Scientist: The target is an STI1 domain-containing protein from Rotaria: MEGYQQCTIGSSDDSEEVRKRALADPEIQQILGDPSMCLILDQMQNEPLAICEHLRNPVIAQKIQKLMNAGIIAIHLI

The starting binder is a nanobody, numbered sequentially along its chain: EVQLVESGGGLVQAGGSLGLSCSASGLTSSYVTWGWYRQAPGKQREFVARISWAGIIKYADTVKGRFTISRDNAKNTVYLQMNSLKPEDTAVYYCSSRELFRPEYWGQGTLVTVSS

Here is the predicted structure of the unmutated complex.
């Protein structure tokens, strides 16, 4: 119970053109094509309580940060 | 806005096969997770199969080994091949799609009736 936080994840507020360009980036494609990352992202979309748990893994957090910097996703603490 | 249309439903005898398809319009990328669900009268909608953009497939235990999900990204279409059908597979089958971190959309459903 201690350290429990709620997070939400969704699309970035950036334009469709920014998102389209980001999804064509080879580095982004490599992250999204990784089956482990695909499973993690799918869980984060469907189970909001899982979001903060995955972000505690620094390897996963680094990849998520790259998706945020590219304008694909946004994460918000509640 | 994404719109989904299922097709391929119908009446089939137990032991038979039936293929379903679902085409989507309005998708903006190939990073799509597709799902099949079903709902029998008086029951809650239940998961049948899912395929993610990386090709990861999951099945409900009740259909594993009999049903096969596949997709054609060029056609924005997902398929469900149903073999060895049983009367308990009778339901309205729904497809769903969800682009990465966008809303999930659902089709209208297609009725599958399996007679004994």
């Amino acid at each position: 119970m201690e350290g429990y936080q709620q997070c939400t994840i969704g699309s970035s507020d950036d334009s469709e053109e920014v998102r389209k360009r980001a999804l064509a980036d080879p580095e982004i494609q490599q992250i999204l094509g990784d089956p482990s990352m695909c499973l993690i992202l799918d869980q984060m979309q469907n189970e909001p309580l899982a979001i903060c748990e995955h972000l505690r893994n620094p390897v996963i957090a680094q990849k998520i940060q790259k998706l945020m910097n590219a304008g694909i996703i946004a994460i918000h603490l509640i | 806005e994404v719109q989904l249309v299922e097709s391929g439903g119908g009446l089939v005898q137990a032991g038979g096969s039936l293929g379903l398809s679902c085409s989507a319009s309005g998708l903006t990328s190939s990073y799509v997770t597709w799902g099949w669900y079903r709902q029998a009268p008086g029951k809650q909608r239940e998961f049948v199969a899912r395929i993610s953009w990386a090709g990861i497939i999951k099945y409900a235990d009740t259909v594993k080994g009999r049903f096969t999900i596949s997709r054609d990204n060029a056609k924005n279409t997902v398929y469900l091949q149903m073999n060895s059908l049983k009367p308990e597979d009778t339901a309205v089958y729904y497809c769903s799609s969800r682009e990465l971190f966008r809303p999930e959309y659902w089709g209208q459903g297609t009725l599958v009736t399996v007679s004994s």

Colleague: All the structures and outcomes here are model predictions, not experimental measurements.

Scientist: Does L100N, in the binder's CDR3, reduce affinity for the target?

Colleague: Yes, predicted affinity falls sharply. Leucine rests against the target's L32, and its backbone hydrogen-bonds to target R19. With asparagine, no reliable complex emerges, perhaps because a polar amide suits this greasy spot poorly. The starting sequence remains the working design.

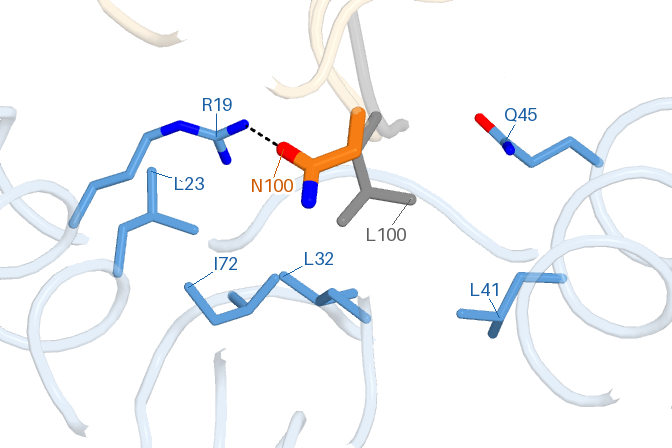
L100N near target R19, L32 and L41, with the old side chain gray, the new one orange and target residues blue. Only one of the repeated predictions is pictured each time, with dashes for its possible hydrogen bonds; the description keeps to bonds found in a majority of the models.

Scientist: Say whether S29D in CDR1, with F101V in CDR3, raises binding.

Colleague: It does, in the prediction. Serine only grazes the target's L23, whereas aspartate leans on it and forms a salt bridge with target R19. Valine gives up phenylalanine's contact with target L41 but still fits against I9, G10, Q45 and I73, keeping the backbone hydrogen bonds to S11 and Q45. The charge pair plausibly helps, though neither swap is tested alone. Both enter the working design.

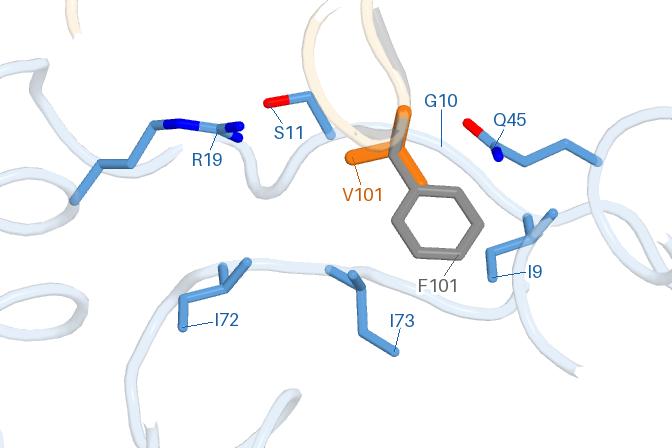
F101V among target I9, G10, S11, Q45 and I73.

Scientist: What verdict would you give E99F, in CDR3?

Colleague: Very unfavourable; modelled binding drops steeply. Both side chains merely brush the target's R19, so the explanation may lie in their surroundings. Binder L100 loses its backbone hydrogen bond to R19, and binder D29 and I56 slip off target L23 and P35, despite new contacts elsewhere. The bulky ring may shift the loop. It isn't kept.

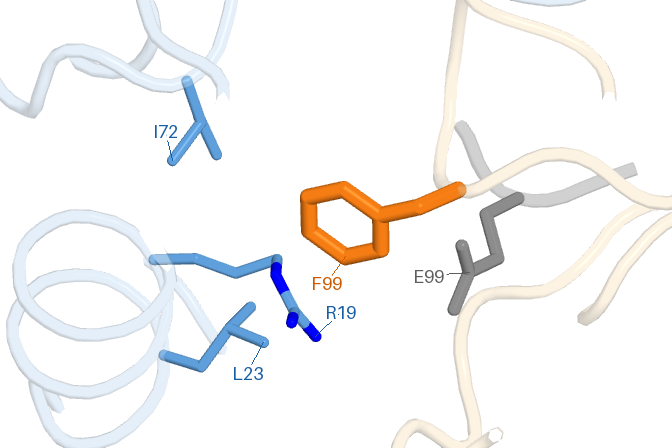
E99F near target R19, L23 and I72.

Scientist: How's binding affected by W53Y in CDR2, with R98H in CDR3?

Colleague: Negatively, and by a lot in the prediction. Tyrosine preserves tryptophan's hydrogen bond to the backbone of target L32 but no longer reaches L41. Histidine lies against target Q45, as arginine does. Binder I56 and V101 also shed contacts, suggesting a looser fit that I can't pin on either swap. Both are dropped.

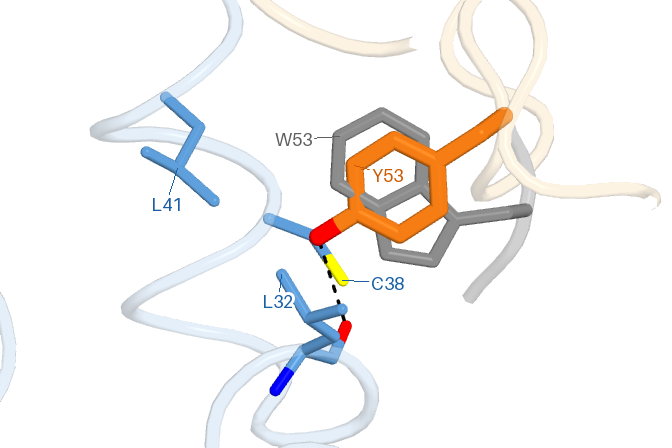
W53Y beside target L32, C38 and L41.

Scientist: Do A54I in CDR2 and R102N in CDR3 leave affinity intact?

Colleague: No, predicted affinity plunges, and the binder has no dependable placement. Alanine sits against the target's C38, where isoleucine may be too large. Asparagine lacks the charge for arginine's salt bridge to target E16. Either could be responsible, and neither stays.

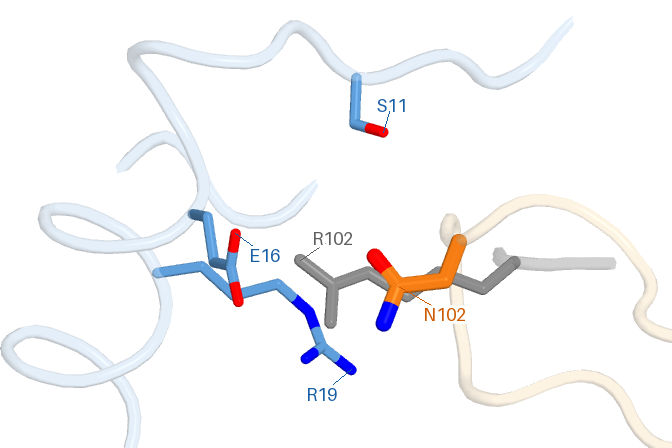
R102N near target S11, E16 and R19.

Scientist: Is binding lost with L100Q?

Colleague: Yes, computed binding declines severely. In the working design, this leucine touches the target's L32 and L41. Glutamine, like asparagine, yields no trustworthy complex, which suggests the site needs a nonpolar side chain. Leucine stays.

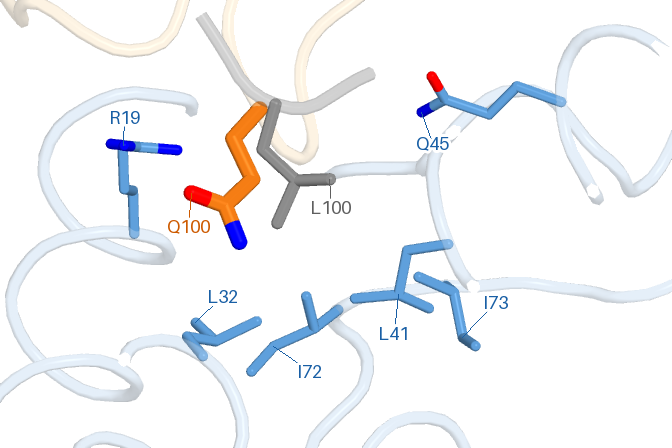
L100Q near target R19, L32, L41 and I72.

Scientist: Do Y31L in CDR1, I56L in CDR2 and L100F reduce affinity?

Colleague: Yes, they reduce predicted affinity. The new leucines keep their predecessors' target partners: L23 and L32 for position 31, and P35, C38 and L39 for position 56. Phenylalanine trades target L32 for Q45, I72 and I73, while binder V101 loses its backbone hydrogen bond to target S11. The contacts don't single out a cause, and the mutant is set aside.

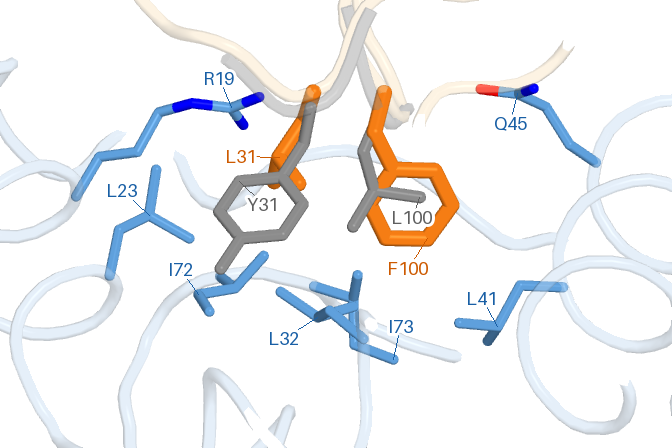
L100F and Y31L near target L23, L32, L41, I72 and I73.

Scientist: Say whether Y31L, R98D and R102F together raise binding.

Colleague: They don't; predicted binding is far lower, with no credible arrangement. Tyrosine's contacts with target L23 and L32 are at stake, as are the arginines' with Q45 and E16. Removing two positive charges and adding a negative one probably suits a surface bearing E16 and D42 poorly. None carries forward.

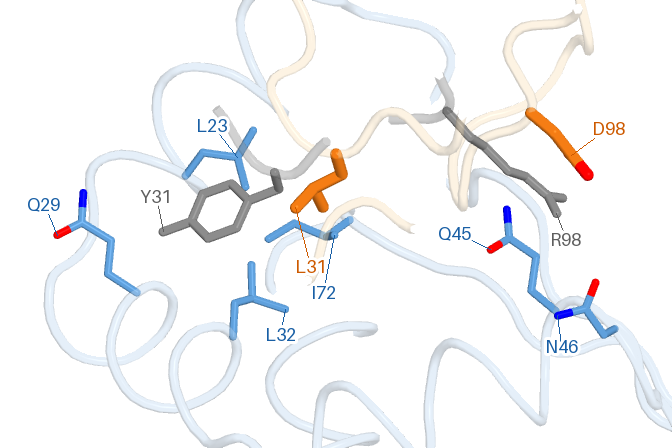
Y31L and R98D near target L23, L32, Q45 and N46.

Scientist: What's your verdict on V101Y with R102W?

Colleague: Strongly unfavourable; the model can't place this binder with confidence. Tyrosine replaces a valine tucked against the target's I9 and I73, though the earlier phenylalanine shows that a ring can fit there. Tryptophan cannot form the salt bridge to target E16, which is the likelier cost, although that isn't isolated. The working design stands.

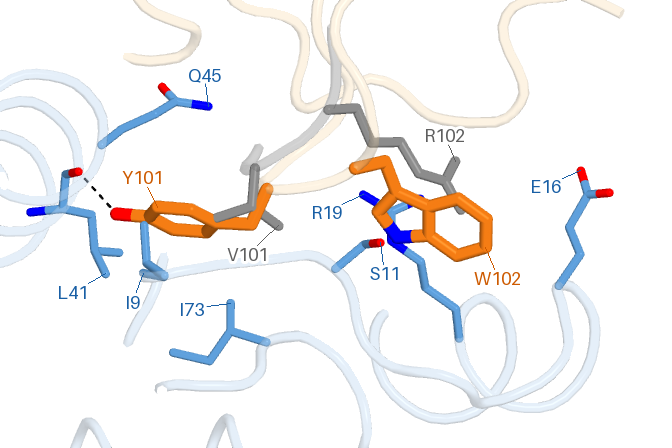
V101Y and R102W near target I9, S11, E16, R19 and I73.

Scientist: How's binding affected by W53I, L100W and V101L?

Colleague: Very negatively, as computed, with no convincing complex. Isoleucine lacks the ring NH that tryptophan can donate to the target's L32 backbone. The larger CDR3 side chains may also crowd the patch around target L41 and I73, so hydrophobicity alone seems insufficient. All are discarded.

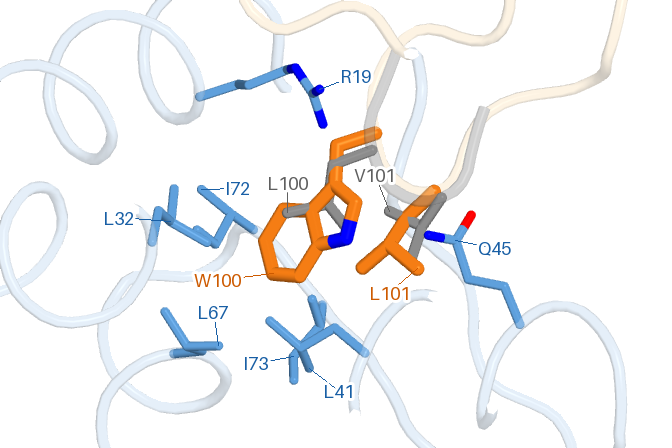
V101L and L100W near target L32, L41, Q45, I72 and I73.

Scientist: Does S52Y, in CDR2, leave affinity intact?

Colleague: Predicted affinity actually increases. Serine hardly reaches the target's C38. Tyrosine lies across C38, L39 and D42 and hydrogen-bonds to D42, while binder R98 gains a hydrogen bond to target N46. The ring appears to cover exposed nonpolar surface, with its hydroxyl suiting the acidic neighbour. This single swap earns the credit and joins the working design.

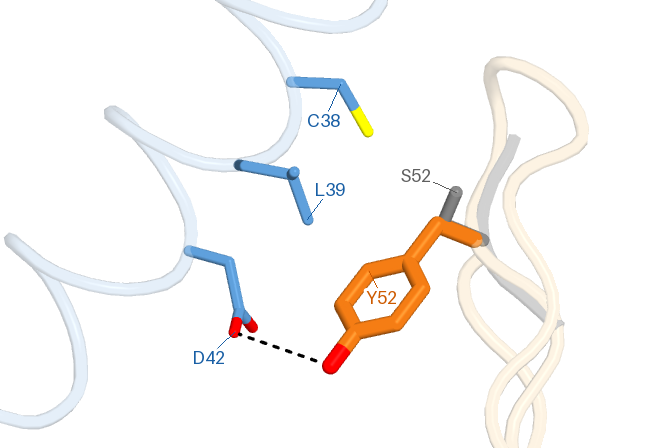
S52Y beside target C38, L39 and D42.

Scientist: Is binding lost with D29E, Y31Q and I56L?

Colleague: Yes, modelled binding declines. Glutamate retains the salt bridge to target R19 but comes near target E16, where like charges may repel. Glutamine keeps target L23 and loses L32. Leucine holds target L39 but lets go of P35 and C38. The cost could be shared, and none is adopted.

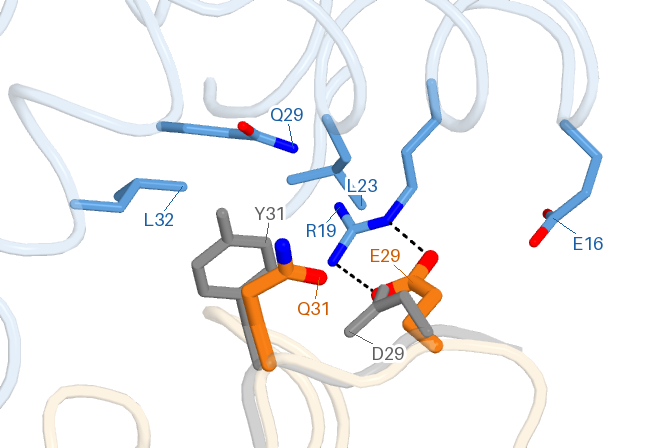
D29E and Y31Q near target E16, R19, L23 and L32.

Scientist: Do A54W, R98K and R102G reduce affinity?

Colleague: Yes, drastically in the prediction, leaving no reliable structure. Tryptophan may not fit where alanine meets target C38. Lysine preserves arginine's charge but may miss its hydrogen bond to target N46, and glycine has no side chain to pair with target E16. We keep the working design.

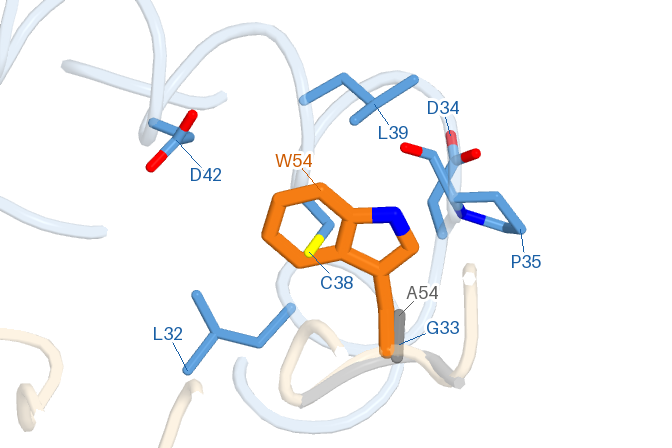
A54W, laid onto the earlier design's pose, near target G33, P35, C38 and L39.

Scientist: Say whether D29T, W53I and R98Q raise binding.

Colleague: They don't; expected binding is much weaker, and the placement is uncertain. Threonine forfeits the charge that pairs with target R19, isoleucine removes the ring lying on target C38 and L41, and glutamine shortens the reach toward target N46. Their effects can't be separated, and none is retained.

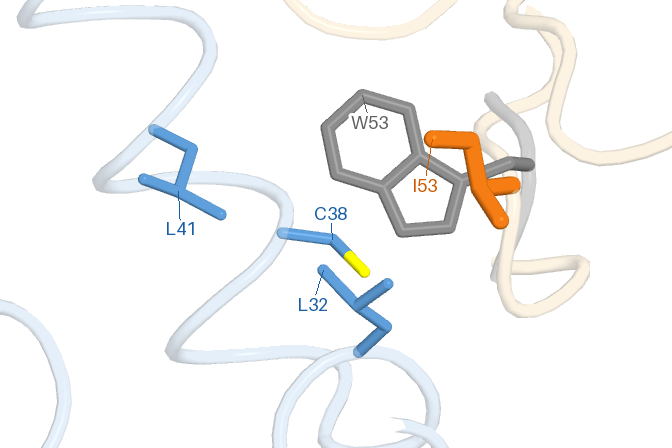
W53I beside target L32, C38 and L41.

Scientist: What verdict would you give Y31F?

Colleague: Neutral; predicted binding is about flat. Phenylalanine keeps tyrosine's contacts with the target's L23 and L32 and adds one with Q29. The hydroxyl apparently contributes little. With no clear gain, the working design keeps tyrosine.

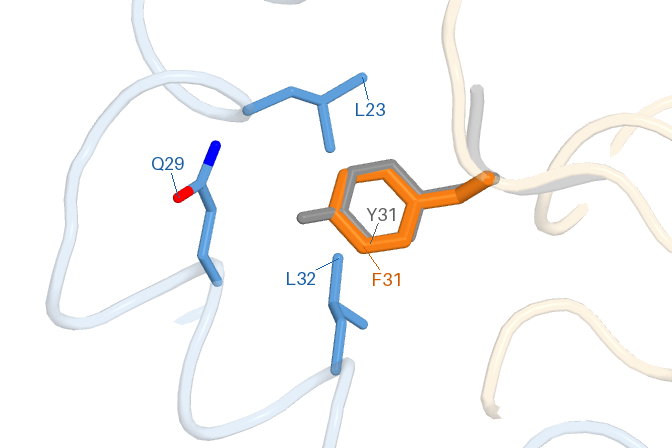
Y31F beside target L23, Q29 and L32.

Scientist: How's binding affected by Y31T, E99A and R102K?

Colleague: Positively, according to the model. Threonine leaves target L32 but keeps L23 and gains a hydrogen bond to R19. Alanine, like glutamate, only skims target R19. Lysine maintains the salt bridge to target E16, still close to R19's like charge.

The fit also shifts. Binder W53, A54 and L100 gain contacts with target L32, G33 and I73, respectively. Binder D29 leaves target L23, L100 leaves target L32, and V101 loses its backbone hydrogen bond to target S11. No individual swap can claim the gain, and all enter the working design.

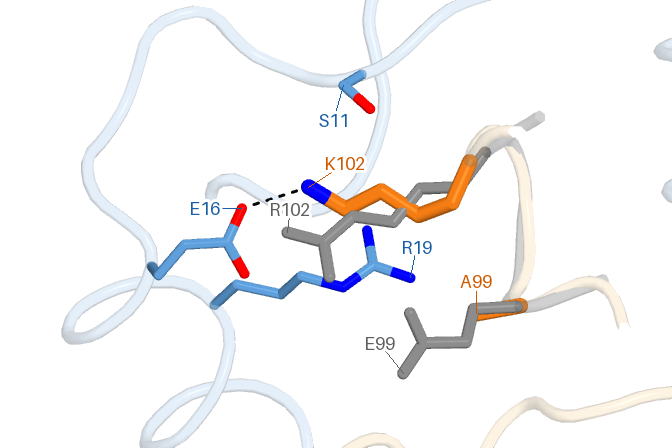
R102K and E99A near target S11, E16 and R19.

Scientist: Do W53I and K102E leave affinity intact?

Colleague: No, predicted affinity collapses, without a dependable complex. Glutamate puts a negative charge where lysine pairs with the target's E16, probably turning attraction into repulsion. Isoleucine also removes tryptophan's hydrogen-bond donor for target L32, so the charge reversal can't take all the blame. Neither stays.

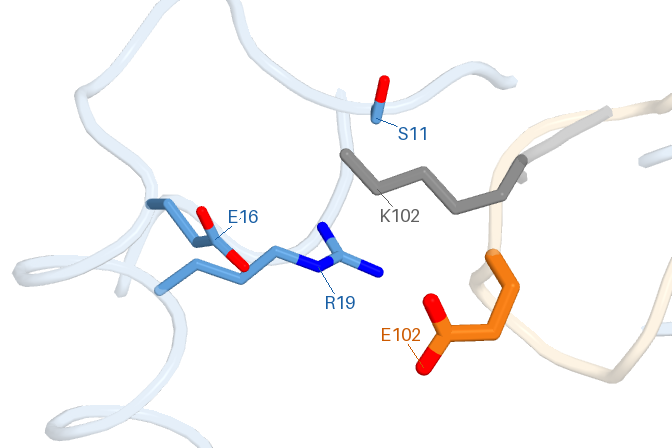
K102E near target S11, E16 and R19.

Scientist: Is binding lost with W53N and K58N in CDR2, plus R98N?

Colleague: Yes, modelled binding falls heavily, and no clear arrangement emerges. Binder K58 scarcely meets target L39, so the other positions seem likelier causes. Asparagine can hydrogen-bond, but offers neither tryptophan's broad face for target L32, C38 and L41 nor arginine's length for Q45 and N46. The mutant is dropped.

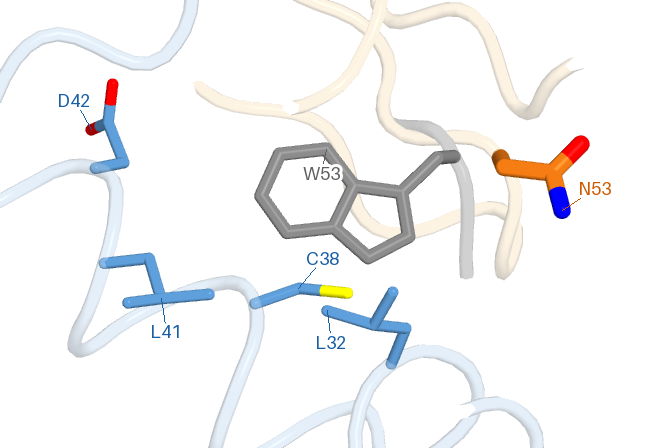
W53N near target L32, C38, L41 and D42.

Scientist: Do D29K and S30Y in CDR1, with W53M, reduce affinity?

Colleague: Yes, predicted affinity is far lower, with no trustworthy placement. Lysine brings a like charge to aspartate's partner, target R19. Tyrosine adds bulk where serine just grazes target L23, and methionine can't supply tryptophan's hydrogen bond to target L32. Any of these could contribute, and none is kept.

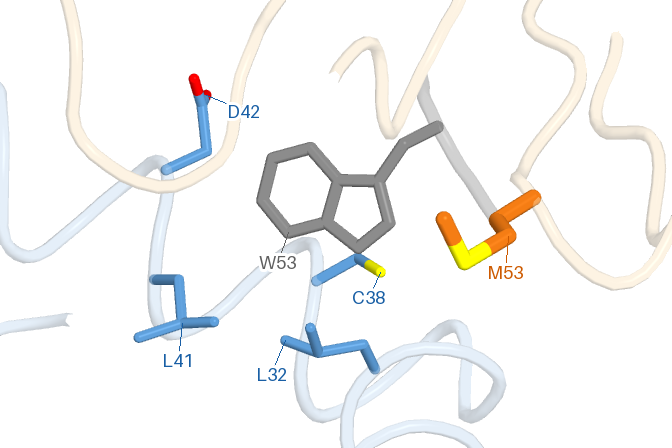
W53M near target L32, C38, L41 and D42.

Scientist: Which design comes out best overall?

Colleague: The one carrying S29D, Y31T, S52Y, E99A, F101V and R102K. It has a confidently modelled interface and far better predicted binding than the start. Its sequence is: EVQLVESGGGLVQAGGSLGLSCSASGLTDSTVTWGWYRQAPGKQREFVARIYWAGIIKYADTVKGRFTISRDNAKNTVYLQMNSLKPEDTAVYYCSSRALVKPEYWGQGTLVTVSS

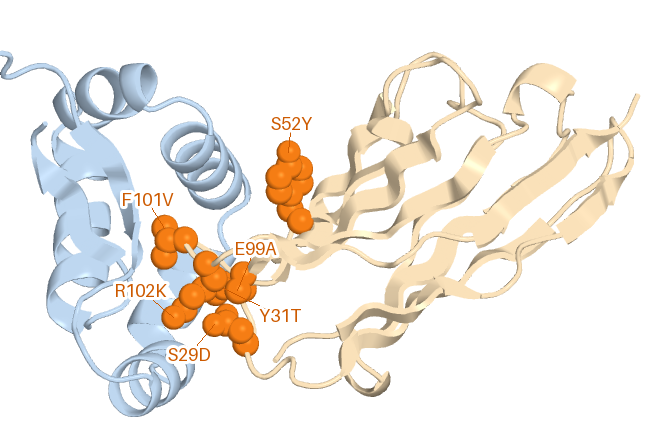
The whole final complex, with the target pale blue, the binder pale orange and side chains that differ from the start as orange spheres.

Scientist: So what does this target want from a binder?

Colleague: The predictions favour nonpolar packing with well-placed polar partners around it. In CDR2, that means Y52 covering target C38 and L39 while bonding to D42, and W53 lying on target L32, C38 and L41 while bonding to L32's backbone. Small A54 and branched I56 complete that patch. In CDR3, medium-sized hydrophobic L100 and V101 meet the region around target I9, L41 and I73, while the long R98 reaches target Q45 and N46.

They also favour a positive side chain at binder position 102 for target E16, and aspartate at 29 for target R19. Position 31 is more flexible, accepting a ring or a threonine that bonds to R19.

The clearest things to avoid are polar amides at binder position 100 and a bulky ring at 99. Replacing W53 or R98, enlarging A54, or removing the charge at 29 or 102 also looks risky, although those swaps only appear in combination with others.